Side-chain changes in a minibinder for a Holdemanella transcriptional regulator

The target was a helix-turn-helix transcriptional regulator from Holdemanella, or possibly one domain of it, with the sequence: MEKSLIKYWLSKNNMSQKELAKKLGINENTLSLKINGSLSTTTKDALKICEILHIDNLEERAKIFLN

The site lay in its largely helical C-terminal half, where nonpolar and charged side chains sat side by side. The starting design was a 79-residue minibinder: SPEVEAIAEEALRKLGDALEALAAEASTEEGLREQGRALAKVQREKLRKKLPNHPGVIDRVLREFGRRFRAVLARRRAQ

Computed backbone of the complex, before any changes:
């Protein structure tokens, strides 16, 4: 997953990476590995990320899905 | 070229995974179509950067995605 893209949306939502991990129901270390590309991110996880971070623009959503 | 084909195969695999997940979660066919068009557009842009000299390969990937997309829509309508 592209790290700069996720950091942008976290900042826009005034949300920490720890808070995003909590809302996803995963360990913060697990989320960090997904963001860094060390673990794969399912499209189901990508859908949840888009919902939590209010990513509504279809092209921006597609960037999350296709990372 | 094997390298070009590997990039194409990976791009199509990512599109397919996204399509299956979106089809399972989509509430409307219109919403699914709109998101699918955005997927195709974004993947074309990414592939143009990776494969600037292979527009035919890019077109082939997106045609195959289109075929899979129509098959998914047909299956949803049959439910």
């Amino acid at each position: 997953m592209e790290k700069s893209l996720i950091k942008y949306w976290l900042s826009k939502n005034n949300m920490s990476q720890k808070e995003l991990a909590k809302k996803l129901g995963i360990n913060e270390n697990t989320l960090s590995l997904k963001i860094n590309g060390s673990l794969s991110t399912t499209t189901k996880d990508a859908l949840k990320i888009c919902e939590i971070l209010h990513i509504d623009n279809l092209e921006e959503r597609a960037k999350i899905f296709l990372n | 070229s094997p390298e070009v084909e590997a990039i194409a195969e990976e791009a199509l695999r990512k599109l397919g995974d996204a399509l299956e997940a979106l089809a399972a979660e989509a509430s409307t066919e219109e919403g699914l179509r709109e998101q699918g068009r955005a997927l195709a557009k974004v993947q074309r842009e990414k592939l143009r950067k990776k494969l600037p000299n292979h527009p035919g390969v890019i077109d082939r990937v997106l045609r195959e995605f289109g075929r899979r997309f129509r098959a998914v829509l047909a299956r949803r309508r049959a439910q």

The binder's first helix lay against target Thr43, Leu47, Phe65, Leu66 and Asn67, and its second ran along the target from Leu58 to Leu66. All structures and binding outcomes here are predictions, with no measurements to back them. Each mutant was made from, and compared with, the current lead, meaning the best design up to that point.

Ala38Val altered a residue of binder helix 2 that rested on target Leu58 and Glu59. The change was computed to be unfavorable. Valine reached the same residues, but the binder shifted, and despite some new contacts, its Leu15, Ala21 and Leu22 parted from target Leu66, Thr43 and Phe65, respectively. The branched side chain probably needed more room than was available.

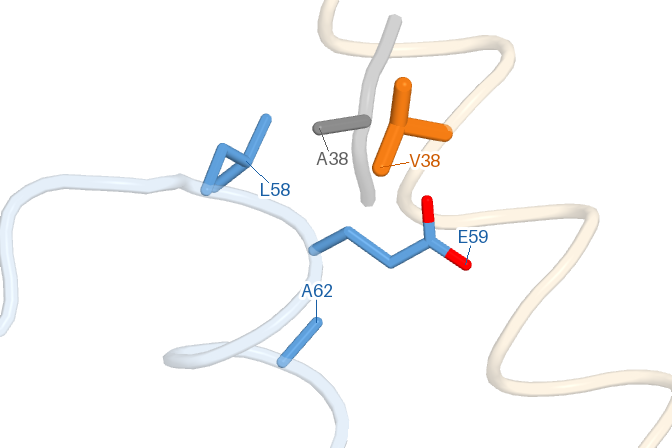
Ala38Val, with the old side chain in gray, the new one in orange, and target Leu58, Glu59 and Ala62 in blue. These views use one predicted model apiece and draw its polar contacts as dashes; some don't hold up in repeat predictions, and the text doesn't count them.

In helix 1, Lys14Gln replaced a lysine that lay against target Leu66 and hydrogen-bonded to the backbone of target Asn67. The computed effect was neutral, and lysine stayed. Glutamine only grazed both residues, suggesting that the original contacts contributed little.

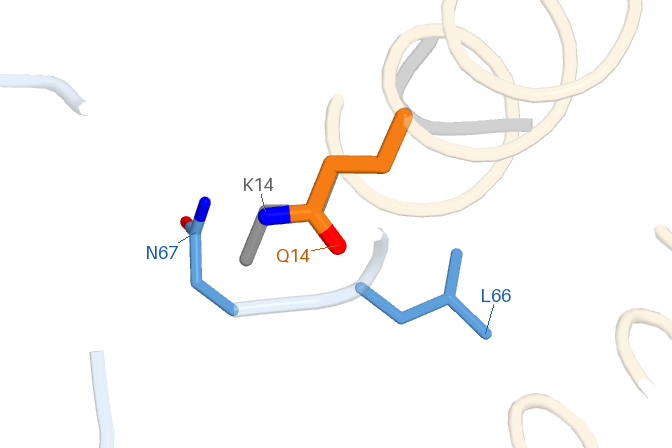
Lys14Gln beside target Leu66 and Asn67.

Glu25Asp shortened a helix 1 side chain that leaned on target Leu47. This mutant was computed to be strongly unfavorable. It could not be placed reliably on the target, so its contacts were unknown. Since aspartate retains the charge, glutamate's longer reach or greater helix propensity may have mattered.

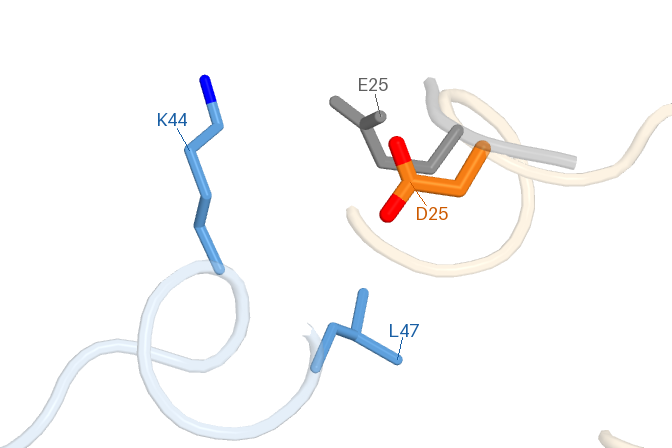
Glu25Asp with target Lys44 and Leu47.

Lys41Met replaced a helix 2 lysine that both lay against target Glu59 and formed a salt bridge with it. The prediction was strongly unfavorable, and no dependable binding arrangement emerged. Methionine is similarly long and flexible but uncharged, which pointed to the lost ion pair as the likely cause.

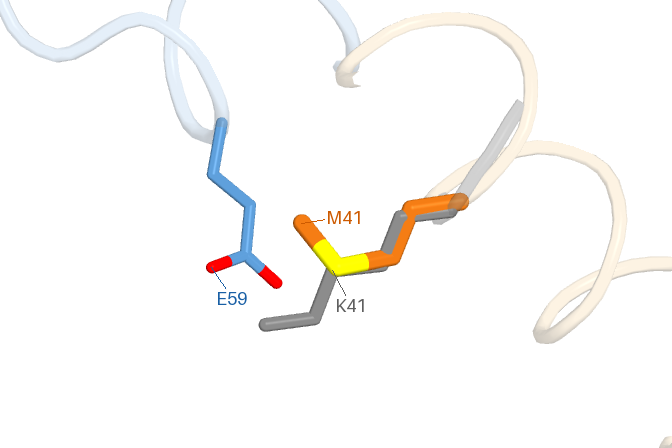
Lys41Met near target Glu59.

Leu39Met changed a helix 2 residue seated on the nonpolar patch of target Ala62, Phe65 and Leu66. It was computed to make little difference and was not kept. Methionine held only target Leu66, which binder Gln43 no longer touched. The contacts did not explain why these losses were tolerated.

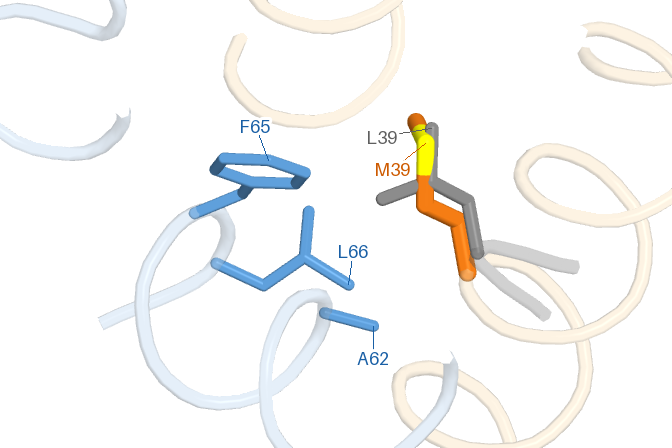
Leu39Met with target Ala62, Phe65 and Leu66.

Further along helix 2, Lys46Ile replaced a lysine that only brushed target Leu66. The change was computed to be favorable, and the mutant became the current lead. Isoleucine settled against that leucine, probably extending the hydrophobic interface better than a flexible, charged side chain could.

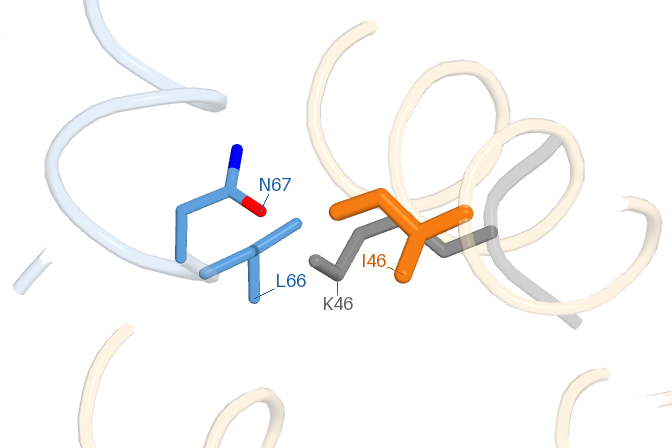
Lys46Ile beside target Leu66 and Asn67.

Glu34Asp shortened a helix 2 residue in marginal contact with target Leu58. With a neutral computed outcome, the current lead stood. Aspartate's contact was just as faint, consistent with a peripheral position where length mattered little.

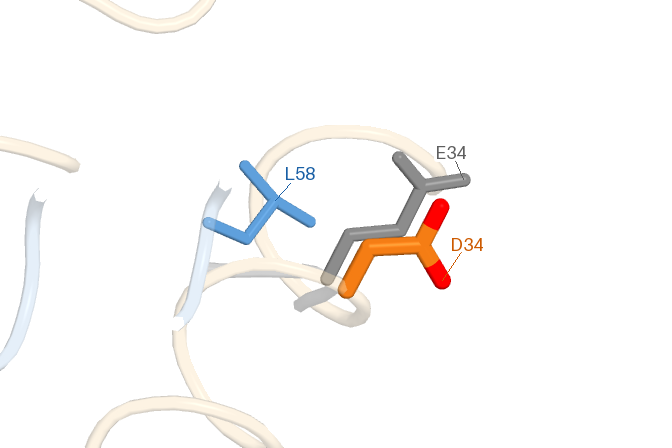
Glu34Asp near target Leu58.

Asp17Gln removed a charge from helix 1, where aspartate scarcely reached target Thr43. It was computed to be neither favorable nor unfavorable and was set aside. Glutamine made fuller contact with the threonine, but this apparently added little.

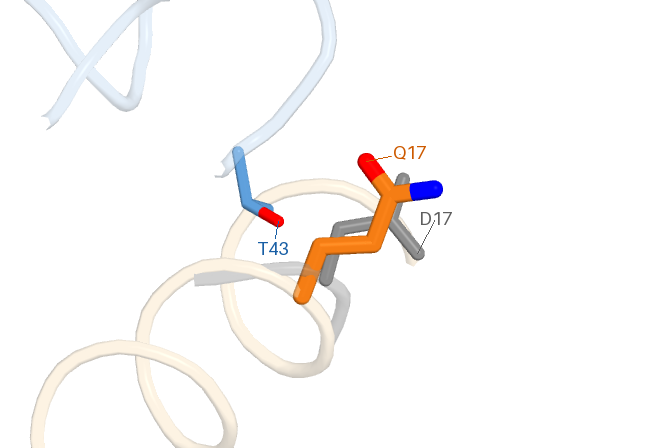
Asp17Gln near target Thr43.

Ala38Leu enlarged the helix 2 alanine facing target Leu58 and Glu59. The computed result was unfavorable. Leucine touched both, but binder Lys41 no longer rested against target Glu59. Binder Lys14 also moved its hydrogen bond from the backbone of target Leu66 to that of Asn67, which binder Ile46 now touched. As with valine, added bulk seemed to disturb the surrounding fit.

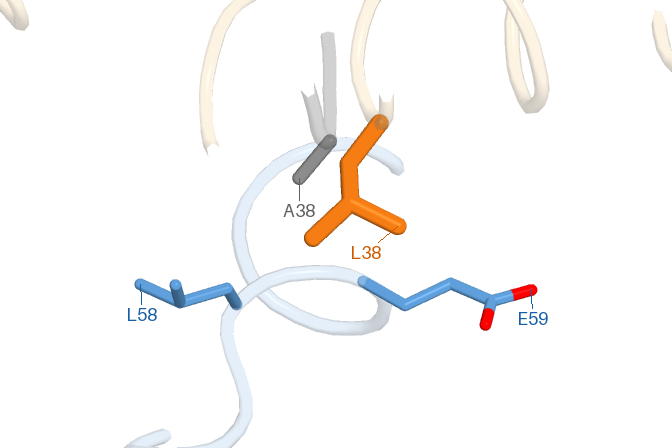
Ala38Leu with target Leu58 and Glu59.

Ala38Gly removed the methyl group that met target Leu58 and Glu59. This was computed to be strongly unfavorable. Glycine lost both contacts and only skimmed target Ala62, although binder Glu34 closed onto target Leu58. The methyl group probably filled a small space, and glycine's flexibility may also have weakened the helix.

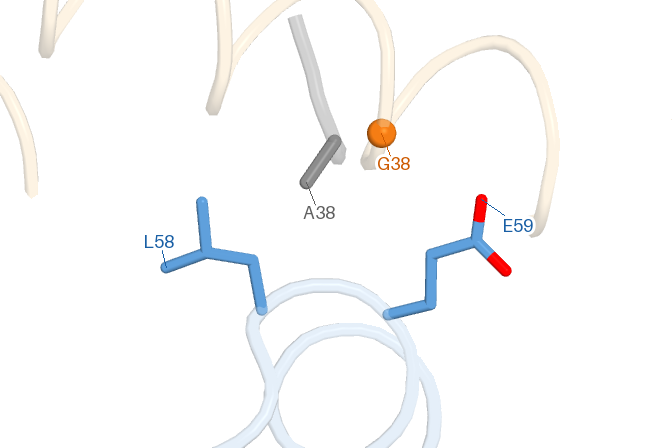
Ala38Gly with target Leu58 and Glu59.

Gly36Tyr placed an aromatic ring at a helix 2 position with no consistent target contact. Computed to be favorable, it joined Lys46Ile in the current lead. Tyrosine made no lasting contact either, so the interface offered no explanation. Replacing glycine may have steadied the helix or improved packing within the binder.

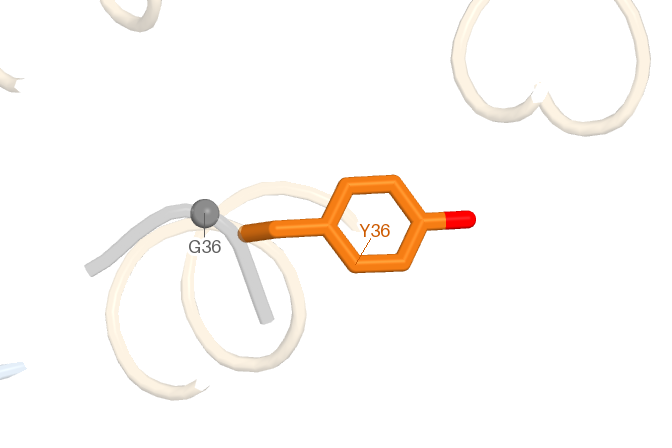
Gly36Tyr, with no target residue close enough to be drawn.

Val42Phe changed a helix 2 residue nestled among target Glu59, Ala62, Lys63 and Leu66. The mutant was computed to be strongly unfavorable. Phenylalanine gained target Asn67 but lost Glu59, against which binder Ala38 and Lys41 also ceased to pack, and binder Gln43 left target Leu66. The ring was probably too large, wedging the helices apart.

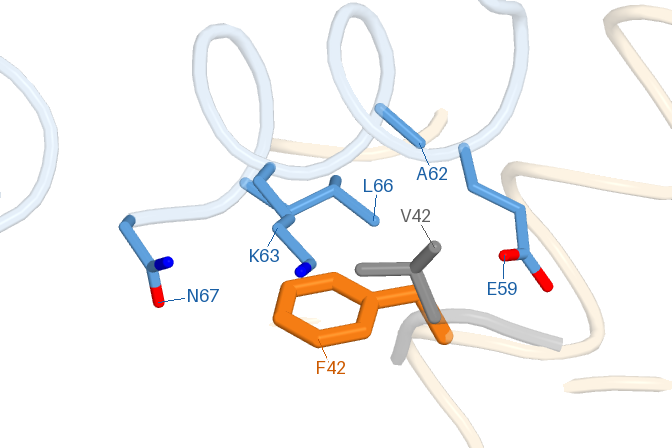
Val42Phe among target Glu59, Ala62, Lys63, Leu66 and Asn67.

Val42Trp replaced the same valine, between target Glu59, Ala62, Lys63 and Leu66. Here too the prediction was strongly unfavorable. Tryptophan hydrogen-bonded to target Asn67 but lost the same contacts as phenylalanine. The added bond apparently could not make up for a poor steric fit.

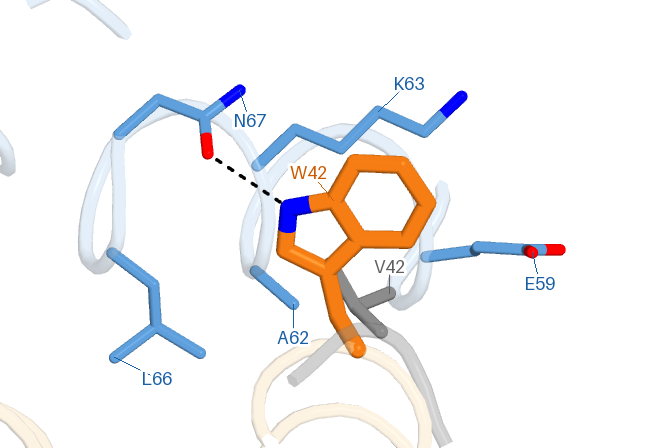
Val42Trp among target Glu59, Ala62, Lys63, Leu66 and Asn67.

Arg63Thr altered binder helix 3 at a position without regular target contact. No appreciable effect was computed, and arginine remained. Threonine did not engage the target either, which probably accounted for the result.

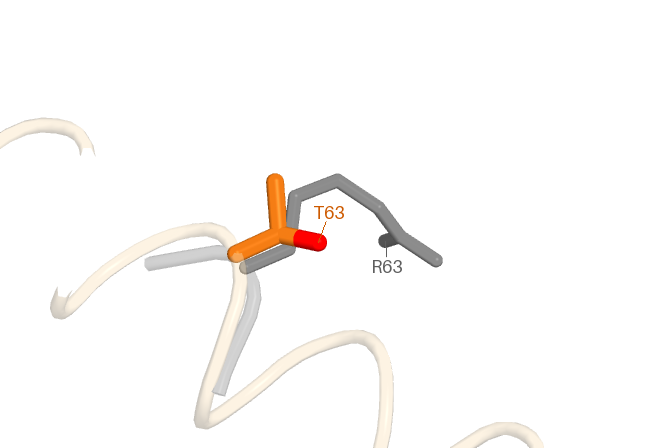
Arg63Thr, with no target residue near enough to be shown.

Gln35Val replaced a helix 2 glutamine that lay on target Leu58; its initial hydrogen bonds to target Leu58 and Arg61 were no longer seen in the current lead. The change was computed to be favorable and was carried forward. Valine kept the leucine contact, while binder Ala21 gained target Phe65 and binder Ile46 gained target Asn67. Binder Lys14 lost a hydrogen bond to the backbone of target Leu66. A compact nonpolar side chain plausibly suited target Leu58 better and let both helices settle.

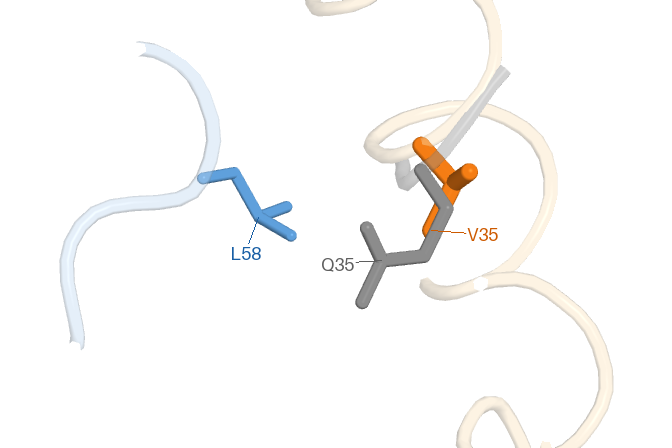
Gln35Val beside target Leu58.

Ser27Ala removed a hydroxyl from a binder loop residue with no persistent target contact. The computed outcome was neutral, leaving the current lead in place. Alanine also made no regular contact, and the loop appeared not to need the hydroxyl.

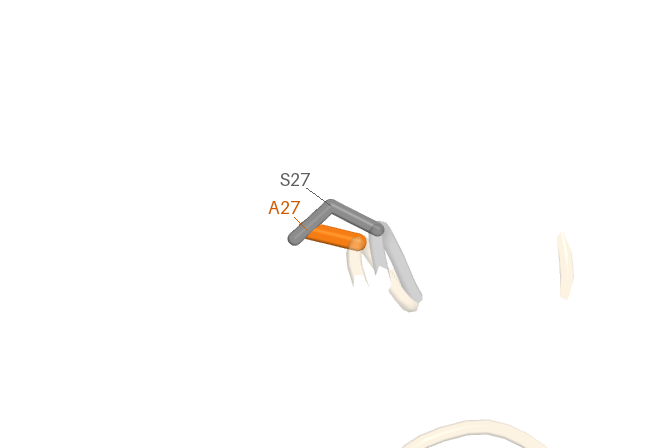
Ser27Ala, with no target residue within drawing range.

Ala38Leu was made again, now alongside Tyr36 and Val35 in the binder, with the alanine still against target Leu58 and Glu59. This time it was computed to be strongly unfavorable. Leucine kept both contacts and binder Leu22 gained target Leu58, but binder Lys41 and Val42 lost their packing against target Glu59, and binder Ala21 left target Thr43. Binder Glu45 also came near the like-charged target Glu59. Crowding, perhaps compounded by repulsion, was the likely cause.

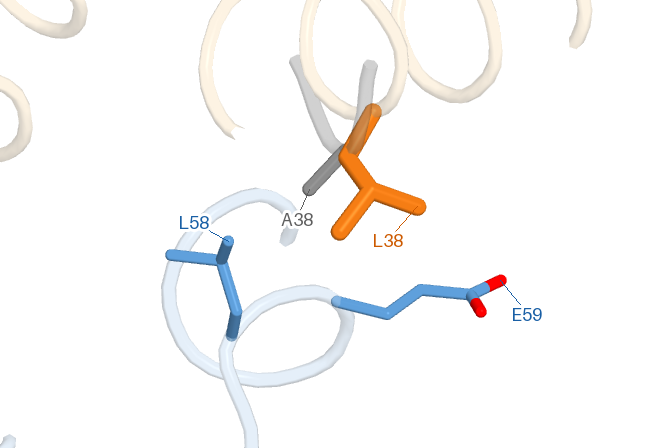
Ala38Leu beside target Leu58 and Glu59.

The best design overall combined Lys46Ile, Gly36Tyr and Gln35Val. It had a confidently modelled interface and was computed to be far more favorable than the start. Its sequence was: SPEVEAIAEEALRKLGDALEALAAEASTEEGLREVYRALAKVQREILRKKLPNHPGVIDRVLREFGRRFRAVLARRRAQ

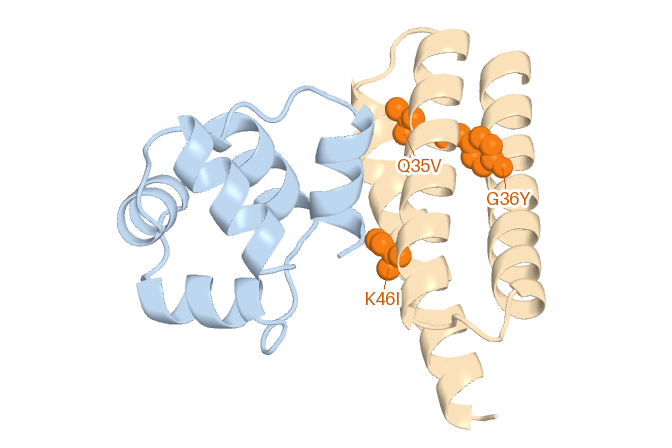
The final complex, with the target in pale blue, the binder in pale orange and the side chains that differ from the start as orange spheres.

Taken together, the predictions favored a binder whose second helix laid a closely fitted nonpolar face along the target from Leu58 to Leu66. On that face, position 38 was best as alanine, since both larger and smaller residues fared worse, and position 42 preferred valine to large aromatics. Binder Val35 against target Leu58 and binder Ile46 against target Leu66 improved on the polar residues at either end, while position 39 accepted leucine or methionine. Away from the contact surface, tyrosine was favored over glycine at binder position 36. In helix 1, Leu15, Ala18, Ala21 and Leu22 covered target Thr43, Phe65 and Leu66, though they were never varied.

The predictions also favored keeping two charged binder residues: Lys41, paired with target Glu59, and Glu25, which in the final model formed a salt bridge with target Arg61 despite lying near target Glu51. They argued against neutralizing the former, shortening the latter, or placing anything at binder positions 38 and 42 that disturbed the close fit around target Glu59.